Student: The target is a DUF2147 domain-containing protein from Alphaproteobacteria. Its site mixes greasy side chains with charges and exposed backbone, so how can a nanobody cover the first without stranding the rest?

Target: MKRLFLIAAATFGFGTAALADPVLGLWRSEPGETGGYVHVRIAGCGGKVCGTITEVKGNSNTSIVGRQIIWDMQARGNGQYRGGKIWAPDQDKTYNSKMTMNGNSLKVEGCVTVFCRGQTWTRIN

Starting nanobody: QVQLVESGGGLVQAGGSLRLSCAASGFLPFVWRMEWYRQAPGKEREGVASIRTNGHGTRYADSVKGRFTISRDNAKNTVYLQMNSLKPEDTAVYYCNVVISFLGGKEDHYWGQGTQVTVSA

Co-folded model of the target and the binder:
Amino acid sequence: MKRLFLIAAATFGFGTAALADPVLGLWRSEPGETGGYVHVRIAGCGGKVCGTITEVKGNSNTSIVGRQIIWDMQARGNGQYRGGKIWAPDQDKTYNSKMTMNGNSLKVEGCVTVFCRGQTWTRIN
Amino acid sequence: QVQLVESGGGLVQAGGSLRLSCAASGFLPFVWRMEWYRQAPGKEREGVASIRTNGHGTRYADSVKGRFTISRDNAKNTVYLQMNSLKPEDTAVYYCNVVISFLGGKEDHYWGQGTQVTVSA
């Protein structure tokens, strides 16, 4: 059993997203103009980091629950995540994405070429 | 610098038609809504029509419903206002407004310089 845990270290996590990466968990997006926001579960996916919408708050559009909002994100160390994609439901458009985590705050950005705009998501327990 | 440029205004007789257009002069990402406003002399600026870039929704002021049509060309960040059955009370400076936001966050507004529409009796 102890040898199996040591041998199976690669099966413990999803590749290079790092075991116990502090970005994993449940996050709350910033409220929009109408007060609507989402909860996103960030988890490993094929050696990368992905995020799935788990709840919609303050908005009637619950059809997006269960959809991936973030994918292909690569951990770069020091709270940096690069090379990903983000889907913006209000525009129905996908952007290149990067994230920067600082404690319980996660700056999430969408980019078109070098022009980026972002939100800060807050960790939920 | 990005500038919004309206065109297509002018003088027209009541019952006539005009088509306004508004184009960005440069690169303007994260556009999610494009709108037309108007301001008559001595009045406050009022909303006329609005269109969302996600393909879901147009809105019109009650005074223009059935006469005006907003449309857009997403590839060029260009918005149009087809104005039919024009009335003297439609006389105003018409302004294009482009709204930028990300994930429903804080909005930034970009305004054009305006184009004069004058409808004679």
């Amino acid at each position: 059993m102890k040898r199996l845990f040591l041998i199976a270290a690669a099966t413990f996590g999803f590749g290079t997203a790092a075991l116990a990466d502090p970005v994993l968990g449940l996050w709350r997006s910033e409220p929009g103009e109408t007060g609507g926001y989402v909860h996103v579960r960030i988890a490993g996916c094929g050696g990368k980091v992905c995020g799935t919408i788990t709840e919609v708050k303050g908005n009637s559009n619950t059809s997006i629950v269960g959809r991936q909002i973030i994918w292909d994100m690569q951990a770069r160390g020091n709270g940096q995540y690069r090379g990903g994609k983000i889907w913006a439901p209000d525009q129905d458009k996908t952007y290149n994405s990067k994230m920067t985590m600082n404690g319980n705050s996660l700056k999430v950005e969408g980019c078109v070429t070098v022009f980026c705009r972002g939100q800060t998501w807050t960790r939920i327990n | 610098q990005v500038q919004l440029v309206e065109s297509g205004g002018g003088l027209v007789q009541a019952g006539g038609s005009l088509r306004l257009s508004c184009a960005a002069s440069g690169f303007l990402p994260f556009v999610w809504r494009m709108e037309w406003y108007r301001q008559a002399p001595g009045k406050e600026r009022e909303g006329v029509a609005s269109i969302r870039t996600n393909g879901h929704g147009t809105r019109y002021a009650d005074s223009v419903k059935g006469r005006f049509t907003i449309s857009r060309d997403n590839a060029k960040n260009t918005v149009y206002l087809q104005m039919n059955s024009l009335k003297p009370e439609d006389t105003a400076v018409y302004y294009c407004n482009v709204v930028i936001s990300f994930l429903g966050g804080k909005e930034d507004h970009y305004w054009g310089q305006g184009t004069q529409v004058t409808v004679s009796a």

Tutor: That depends on individual side chains, numbered here sequentially along each chain. All structures and binding outcomes are computed, not measured.

Student: In the first trial, is predicted binding better after L28I and G104P?

Tutor: No, worse, so the start remains the parent, our best design so far. Binder Leu28 has no consistent contact, but Gly104 in CDR3 hydrogen-bonds through its backbone to target Glu33 and Asp90. The mutant cannot be placed reliably. Proline, rigid and lacking an amide hydrogen, may disrupt those bonds, though neither mutation is isolated.

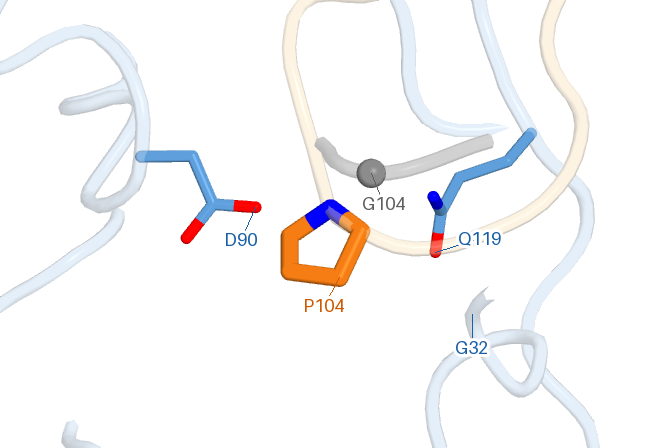
G104P, with the old residue gray, the new orange, and target Gly32, Asp90 and Gln119 blue. Only one of the repeated predictions is pictured each time, with dashes for its possible hydrogen bonds; a bond that most other predictions lack is treated as absent in the text.

Student: Does F102E strengthen binding?

Tutor: No, predicted binding gets far weaker. Binder Phe102 lies against target Ile86, Tyr95, Glu109, Gly110, Arg117 and Gly118. Glutamate leaves no dependable binding mode, probably because burying a charge there is costly.

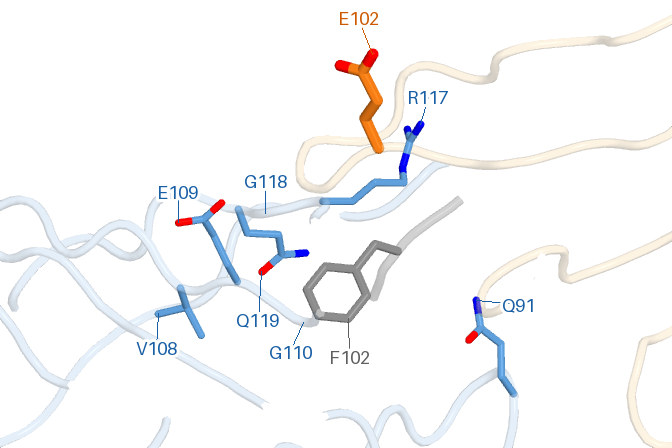
F102E overlaid on the parent's pose, near target Glu109, Gly110 and Arg117.

Student: With T53V and F102I, does the binder become less sticky?

Tutor: No, it is predicted to be stickier, and becomes the parent. In CDR2, Val53 rests on target Gln91, which threonine only grazes. Ile102 keeps most of the ring's contacts, trading target Ile86 and Glu109 for Ala88. Binder Phe30 gains a backbone hydrogen bond to Gln91, while Gly104 loses its bond to Glu33. Either mutation could be responsible.

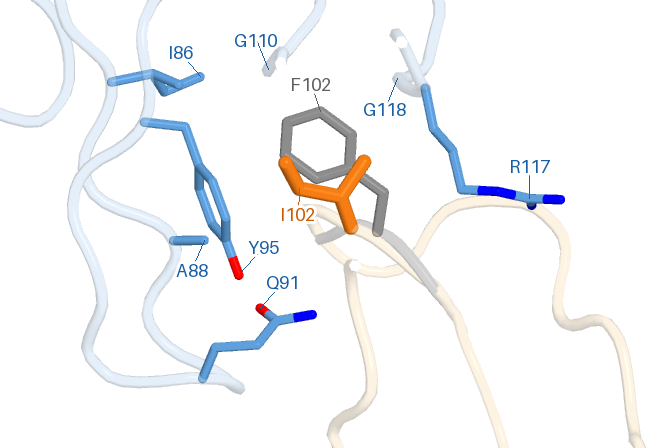
F102I among target Ile86, Ala88, Tyr95 and Arg117.

Student: Weaker or stronger with V53G and I100R?

Tutor: Far weaker, by prediction, with no clear placement. Glycine removes the side chain that meets target Gln91. Binder Ile100 touches target Arg117, so an arginine there plausibly brings charge repulsion.

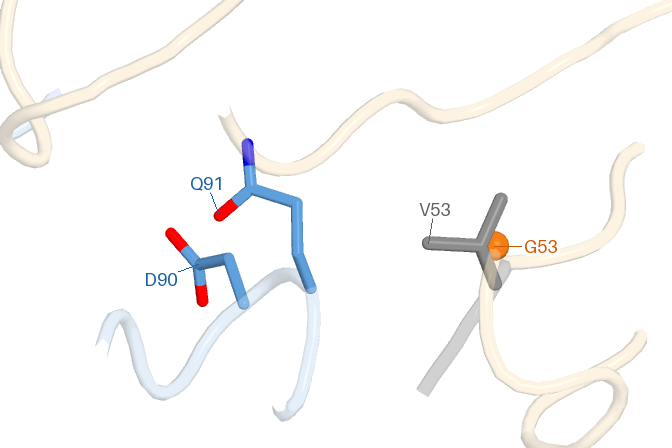
V53G overlaid on the parent's pose, beside target Asp90 and Gln91.

Student: Is binding better after I102M and G105L?

Tutor: No, it is predicted to be much worse, and the complex is uncertain. Flexible methionine replaces the isoleucine against target Tyr95 and Gly110, while leucine adds bulk where glycine just brushes target Gln119. Either might unsettle CDR3.

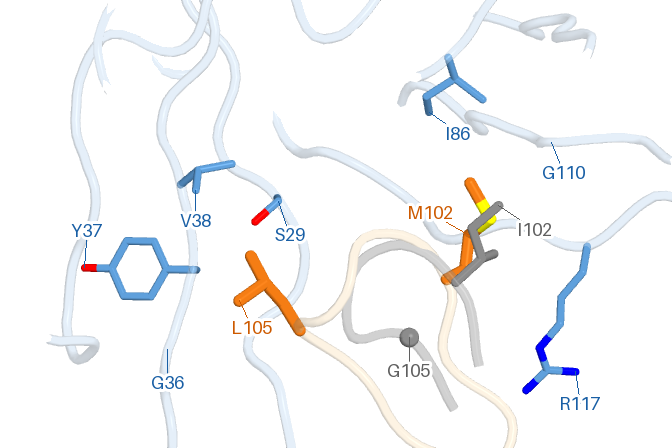
I102M and G105L with target Tyr37, Ile86, Gly110 and Arg117.

Student: Do I102V and G104D strengthen binding?

Tutor: No, modelled binding weakens greatly, leaving no trustworthy arrangement. Valine shortens a packing side chain, and aspartate may be repelled by target Glu33 and Asp90, both close to binder Gly104.

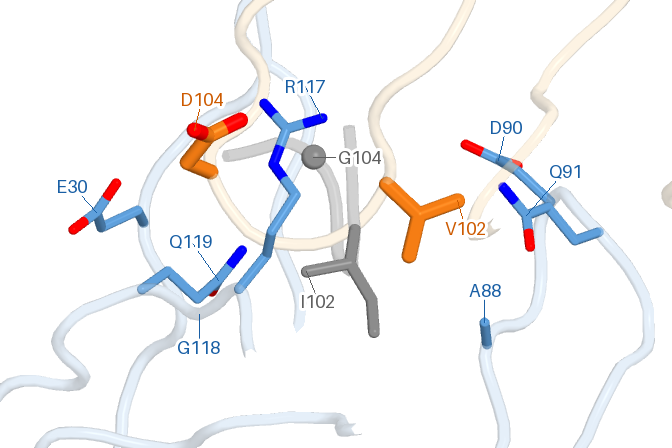
I102V and G104D with target Ala88, Asp90 and Arg117.

Student: Is the binder less sticky with G104A and E107H?

Tutor: Yes, far less in the prediction. Binder Glu107 sits near the like charge of target Glu33, so replacing it sounds helpful, yet no convincing complex emerges. Perhaps position 104 needs glycine's smallness and backbone freedom, but histidine could also be at fault.

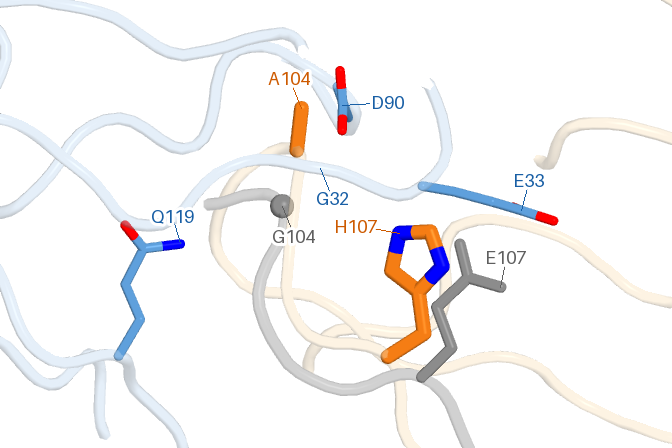
G104A and E107H with target Gly32, Glu33 and Asp90.

Student: Weaker or stronger with F30Y?

Tutor: Much weaker, as computed. Phe30 in CDR1 nestles among target Tyr95, Gly110, Cys111, Val112, Cys116 and Arg117, and the mutant has no reliable placement. A buried hydroxyl needs room and hydrogen-bond partners, which this parent's geometry may not supply.

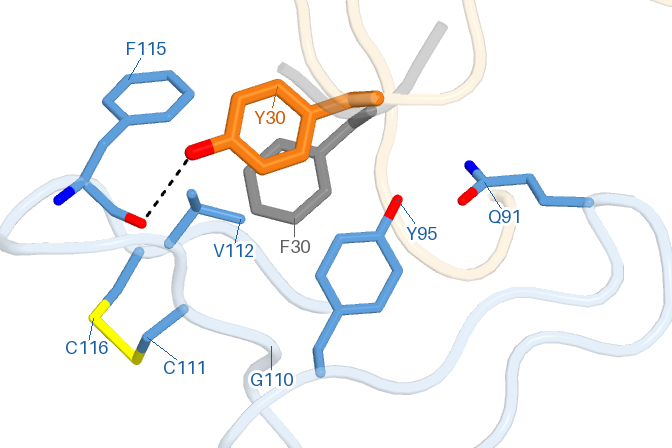
F30Y with target Tyr95, Gly110 and Val112.

Student: Is binding better after F30D and I102E?

Tutor: No, the prediction is far worse, with no settled complex. Both original side chains cover target Tyr95 and Gly110. Acids would probably sacrifice that packing and pay heavily to shed water.

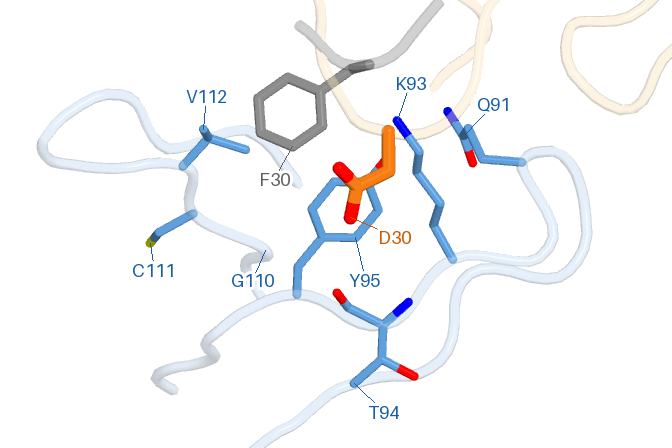
F30D overlaid on the parent's pose, near target Tyr95, Gly110 and Val112.

Student: Does I100E strengthen binding?

Tutor: Yes, it strengthens predicted binding and is carried forward. Isoleucine merely leans on target Arg117, whereas glutamate forms a salt bridge with it, the likely source of the gain. Binder Pro29 also picks up a backbone hydrogen bond to target Tyr95, while Phe30 loses touch with target Cys116.

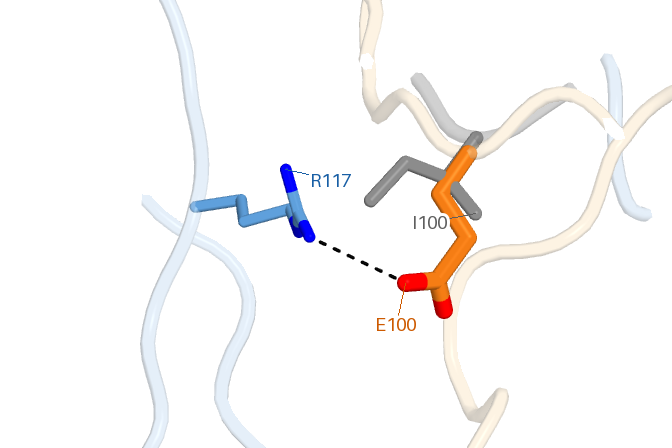
I100E beside target Arg117.

Student: With F27Y and I102L, does the binder become less sticky?

Tutor: No, it is modelled as about equally sticky, so the parent stays. Binder Tyr27 keeps target Phe115 but loses Val112. Leu102 keeps target Tyr95, Gly110 and Arg117 but loses Ala88. These conservative swaps apparently preserve enough packing.

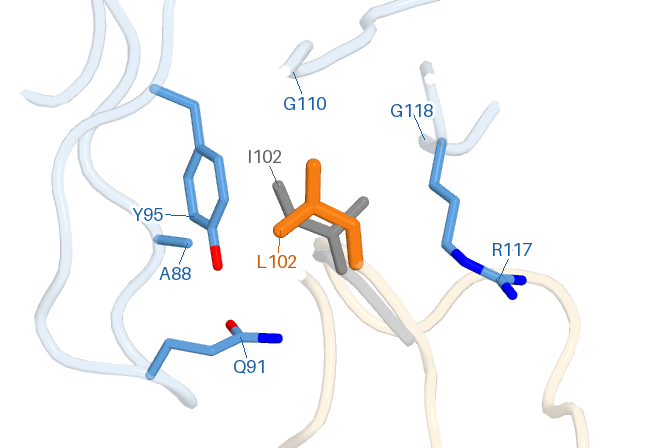
I102L among target Ala88, Tyr95, Gly110 and Arg117.

Student: Weaker or stronger with F30Y and E100L?

Tutor: Far weaker is the prediction, without a dependable structure. Leucine cannot make the salt bridge to target Arg117, and Tyr30 has already fared badly alongside binder Ile102, so both may contribute.

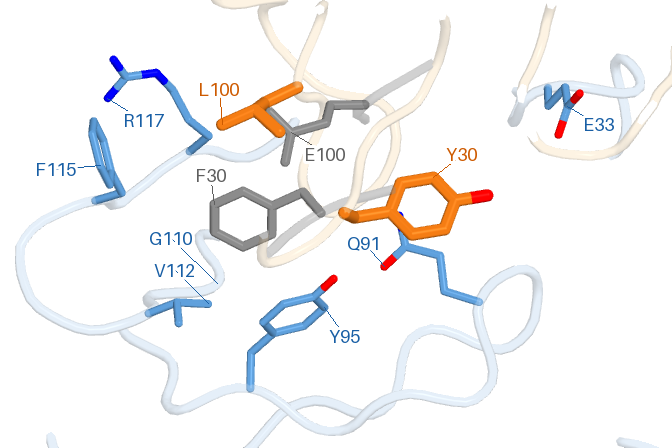
F30Y and E100L with target Tyr95, Phe115 and Arg117.

Student: Is binding better after F30I and L103T?

Tutor: No, computed binding is much worse, and the placement unclear. Binder Leu103 contacts target Ile86, Ala88, Val108 and Gln119, a largely greasy patch that small, polar threonine may fill poorly. Losing the flat ring at binder position 30 could hurt too.

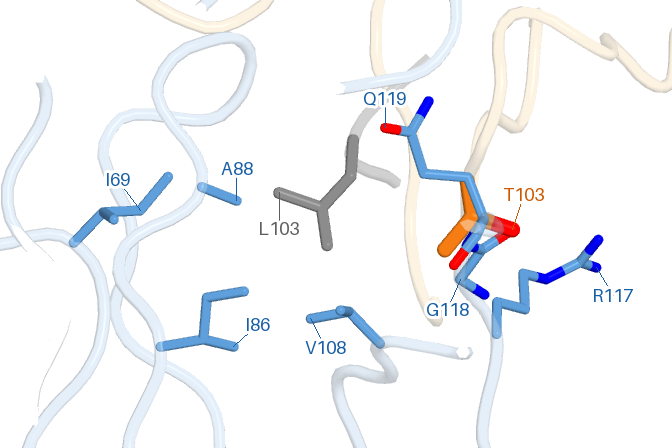
L103T overlaid on the parent's pose, near target Ile86, Ala88 and Val108.

Student: Do L103F and K106Y strengthen binding?

Tutor: No, predicted binding gets far weaker. Phe103 loses target Val108 but adds Ile69, Trp87 and Pro89, keeping its backbone bond to Gln119. Binder position 106 hardly meets the target either way, and Ile102 loses target Ala88. These contacts don't explain so large a drop.

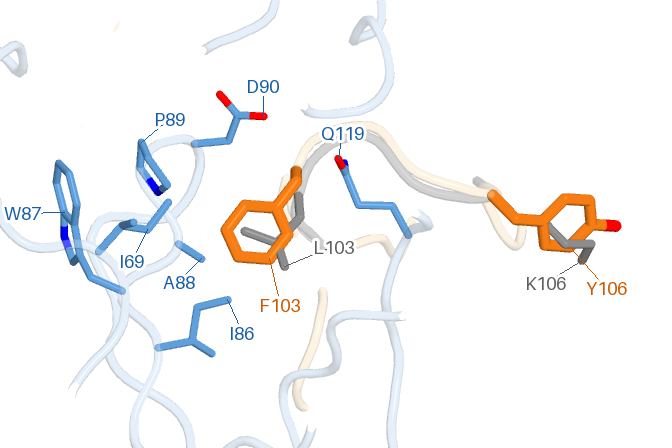
L103F and K106Y with target Ile69, Trp87, Pro89 and Gln119.

Student: Is the D108Y variant less sticky?

Tutor: No, about equally sticky by prediction, and it isn't kept. Binder Asp108 makes a salt bridge to target Arg117, while tyrosine only lies against it. Possibly Glu100 already supplies enough countercharge.

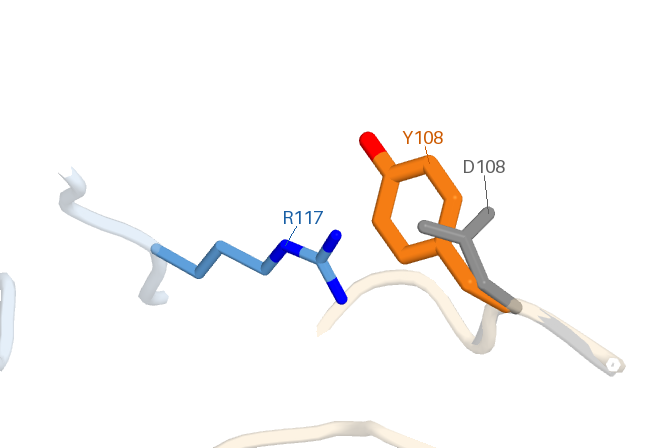
D108Y beside target Arg117.

Student: Weaker or stronger with F30Y and I102F?

Tutor: Stronger, as predicted, making this the parent. Tyr30 gives up some packing but hydrogen-bonds to the backbone of target Gly110, Phe115 and Arg117. The restored Phe102 adds target Ile86, Glu109 and Gly118, and binder Pro29 gains a backbone bond to target Lys93. Since Tyr30 fares badly in both trials with Ile102, the larger neighbor may help seat its hydroxyl. Those trials also lack Glu100, however, so the cause remains open.

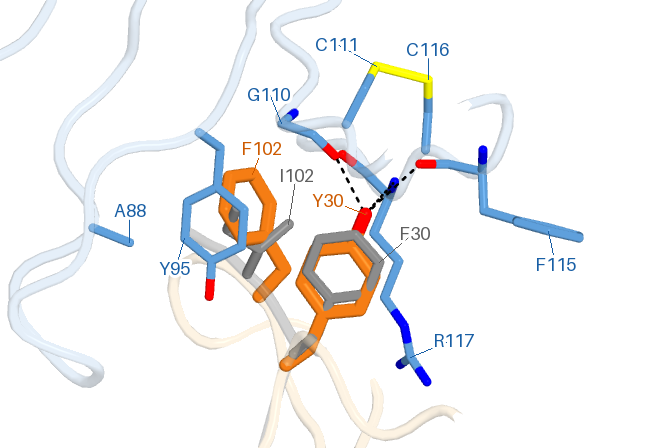
F30Y and I102F among target Tyr95, Gly110, Phe115 and Arg117.

Student: Is binding better after P29G and Y110S?

Tutor: No, it is predicted to be far worse. Gly29 retains the bond to target Lys93 but loses Tyr95 and Val112. Binder Tyr110 skims target Arg117, whereas serine makes no lasting contact, and binder Ser101 loses its backbone bond to target Gln91. Glycine may loosen CDR1, though the mutations aren't separated.

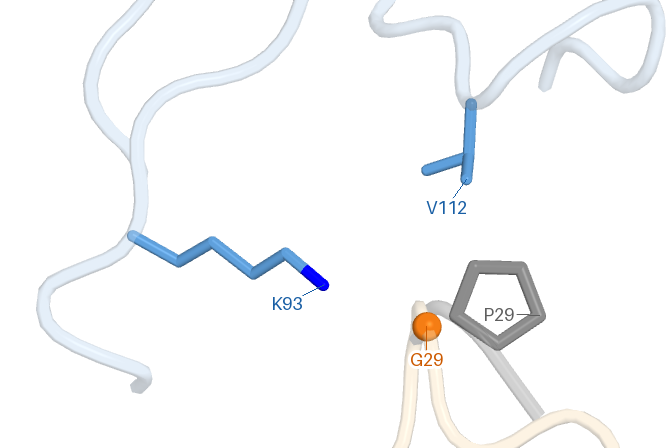
P29G beside target Lys93 and Val112.

Student: Which design is best overall?

Tutor: The one carrying F30Y, T53V and I100E, with Phe102 restored. It is predicted to bind far better than the start, with a confidently modelled interface.

Final nanobody: QVQLVESGGGLVQAGGSLRLSCAASGFLPYVWRMEWYRQAPGKEREGVASIRVNGHGTRYADSVKGRFTISRDNAKNTVYLQMNSLKPEDTAVYYCNVVESFLGGKEDHYWGQGTQVTVSA

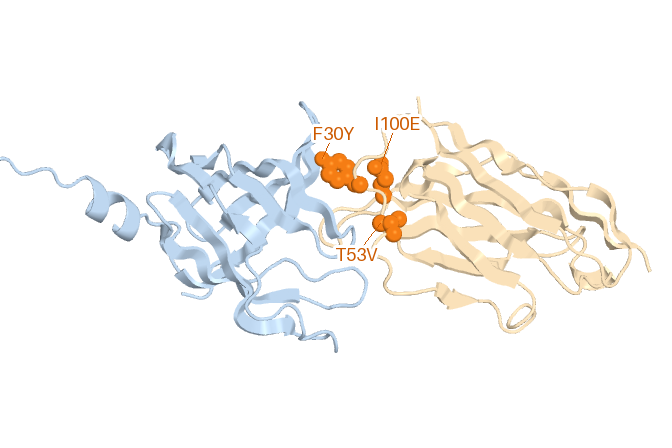
The final complex, with the target pale blue, the binder pale orange, and side chains that differ from the start as orange spheres.

Student: So what does this target want from a binder?

Tutor: The predictions favor aromatic rings at binder positions 30 and 102, covering target Tyr95, Gly110 and Arg117. Tyrosine at 30 also satisfies target backbone groups, but is favored only in the design with both Phe102 and Glu100. Alongside Phe30, isoleucine or leucine can serve at 102.

Around that core, they favor Glu100 pairing with target Arg117, Leu103 against target Ile86 and Ala88, Val53 on target Gln91, and Phe27 and Pro29 by target Val112. Binder positions 27 and 108 appear to tolerate tyrosine.

They argue against an acid at 102. Less certainly, because the mutations come in pairs, they disfavor an acid at 30, arginine at 100, and replacing Pro29, Leu103 or Gly104. The favored binder keeps its packing core uncharged and sets negative charge beside the target's arginine.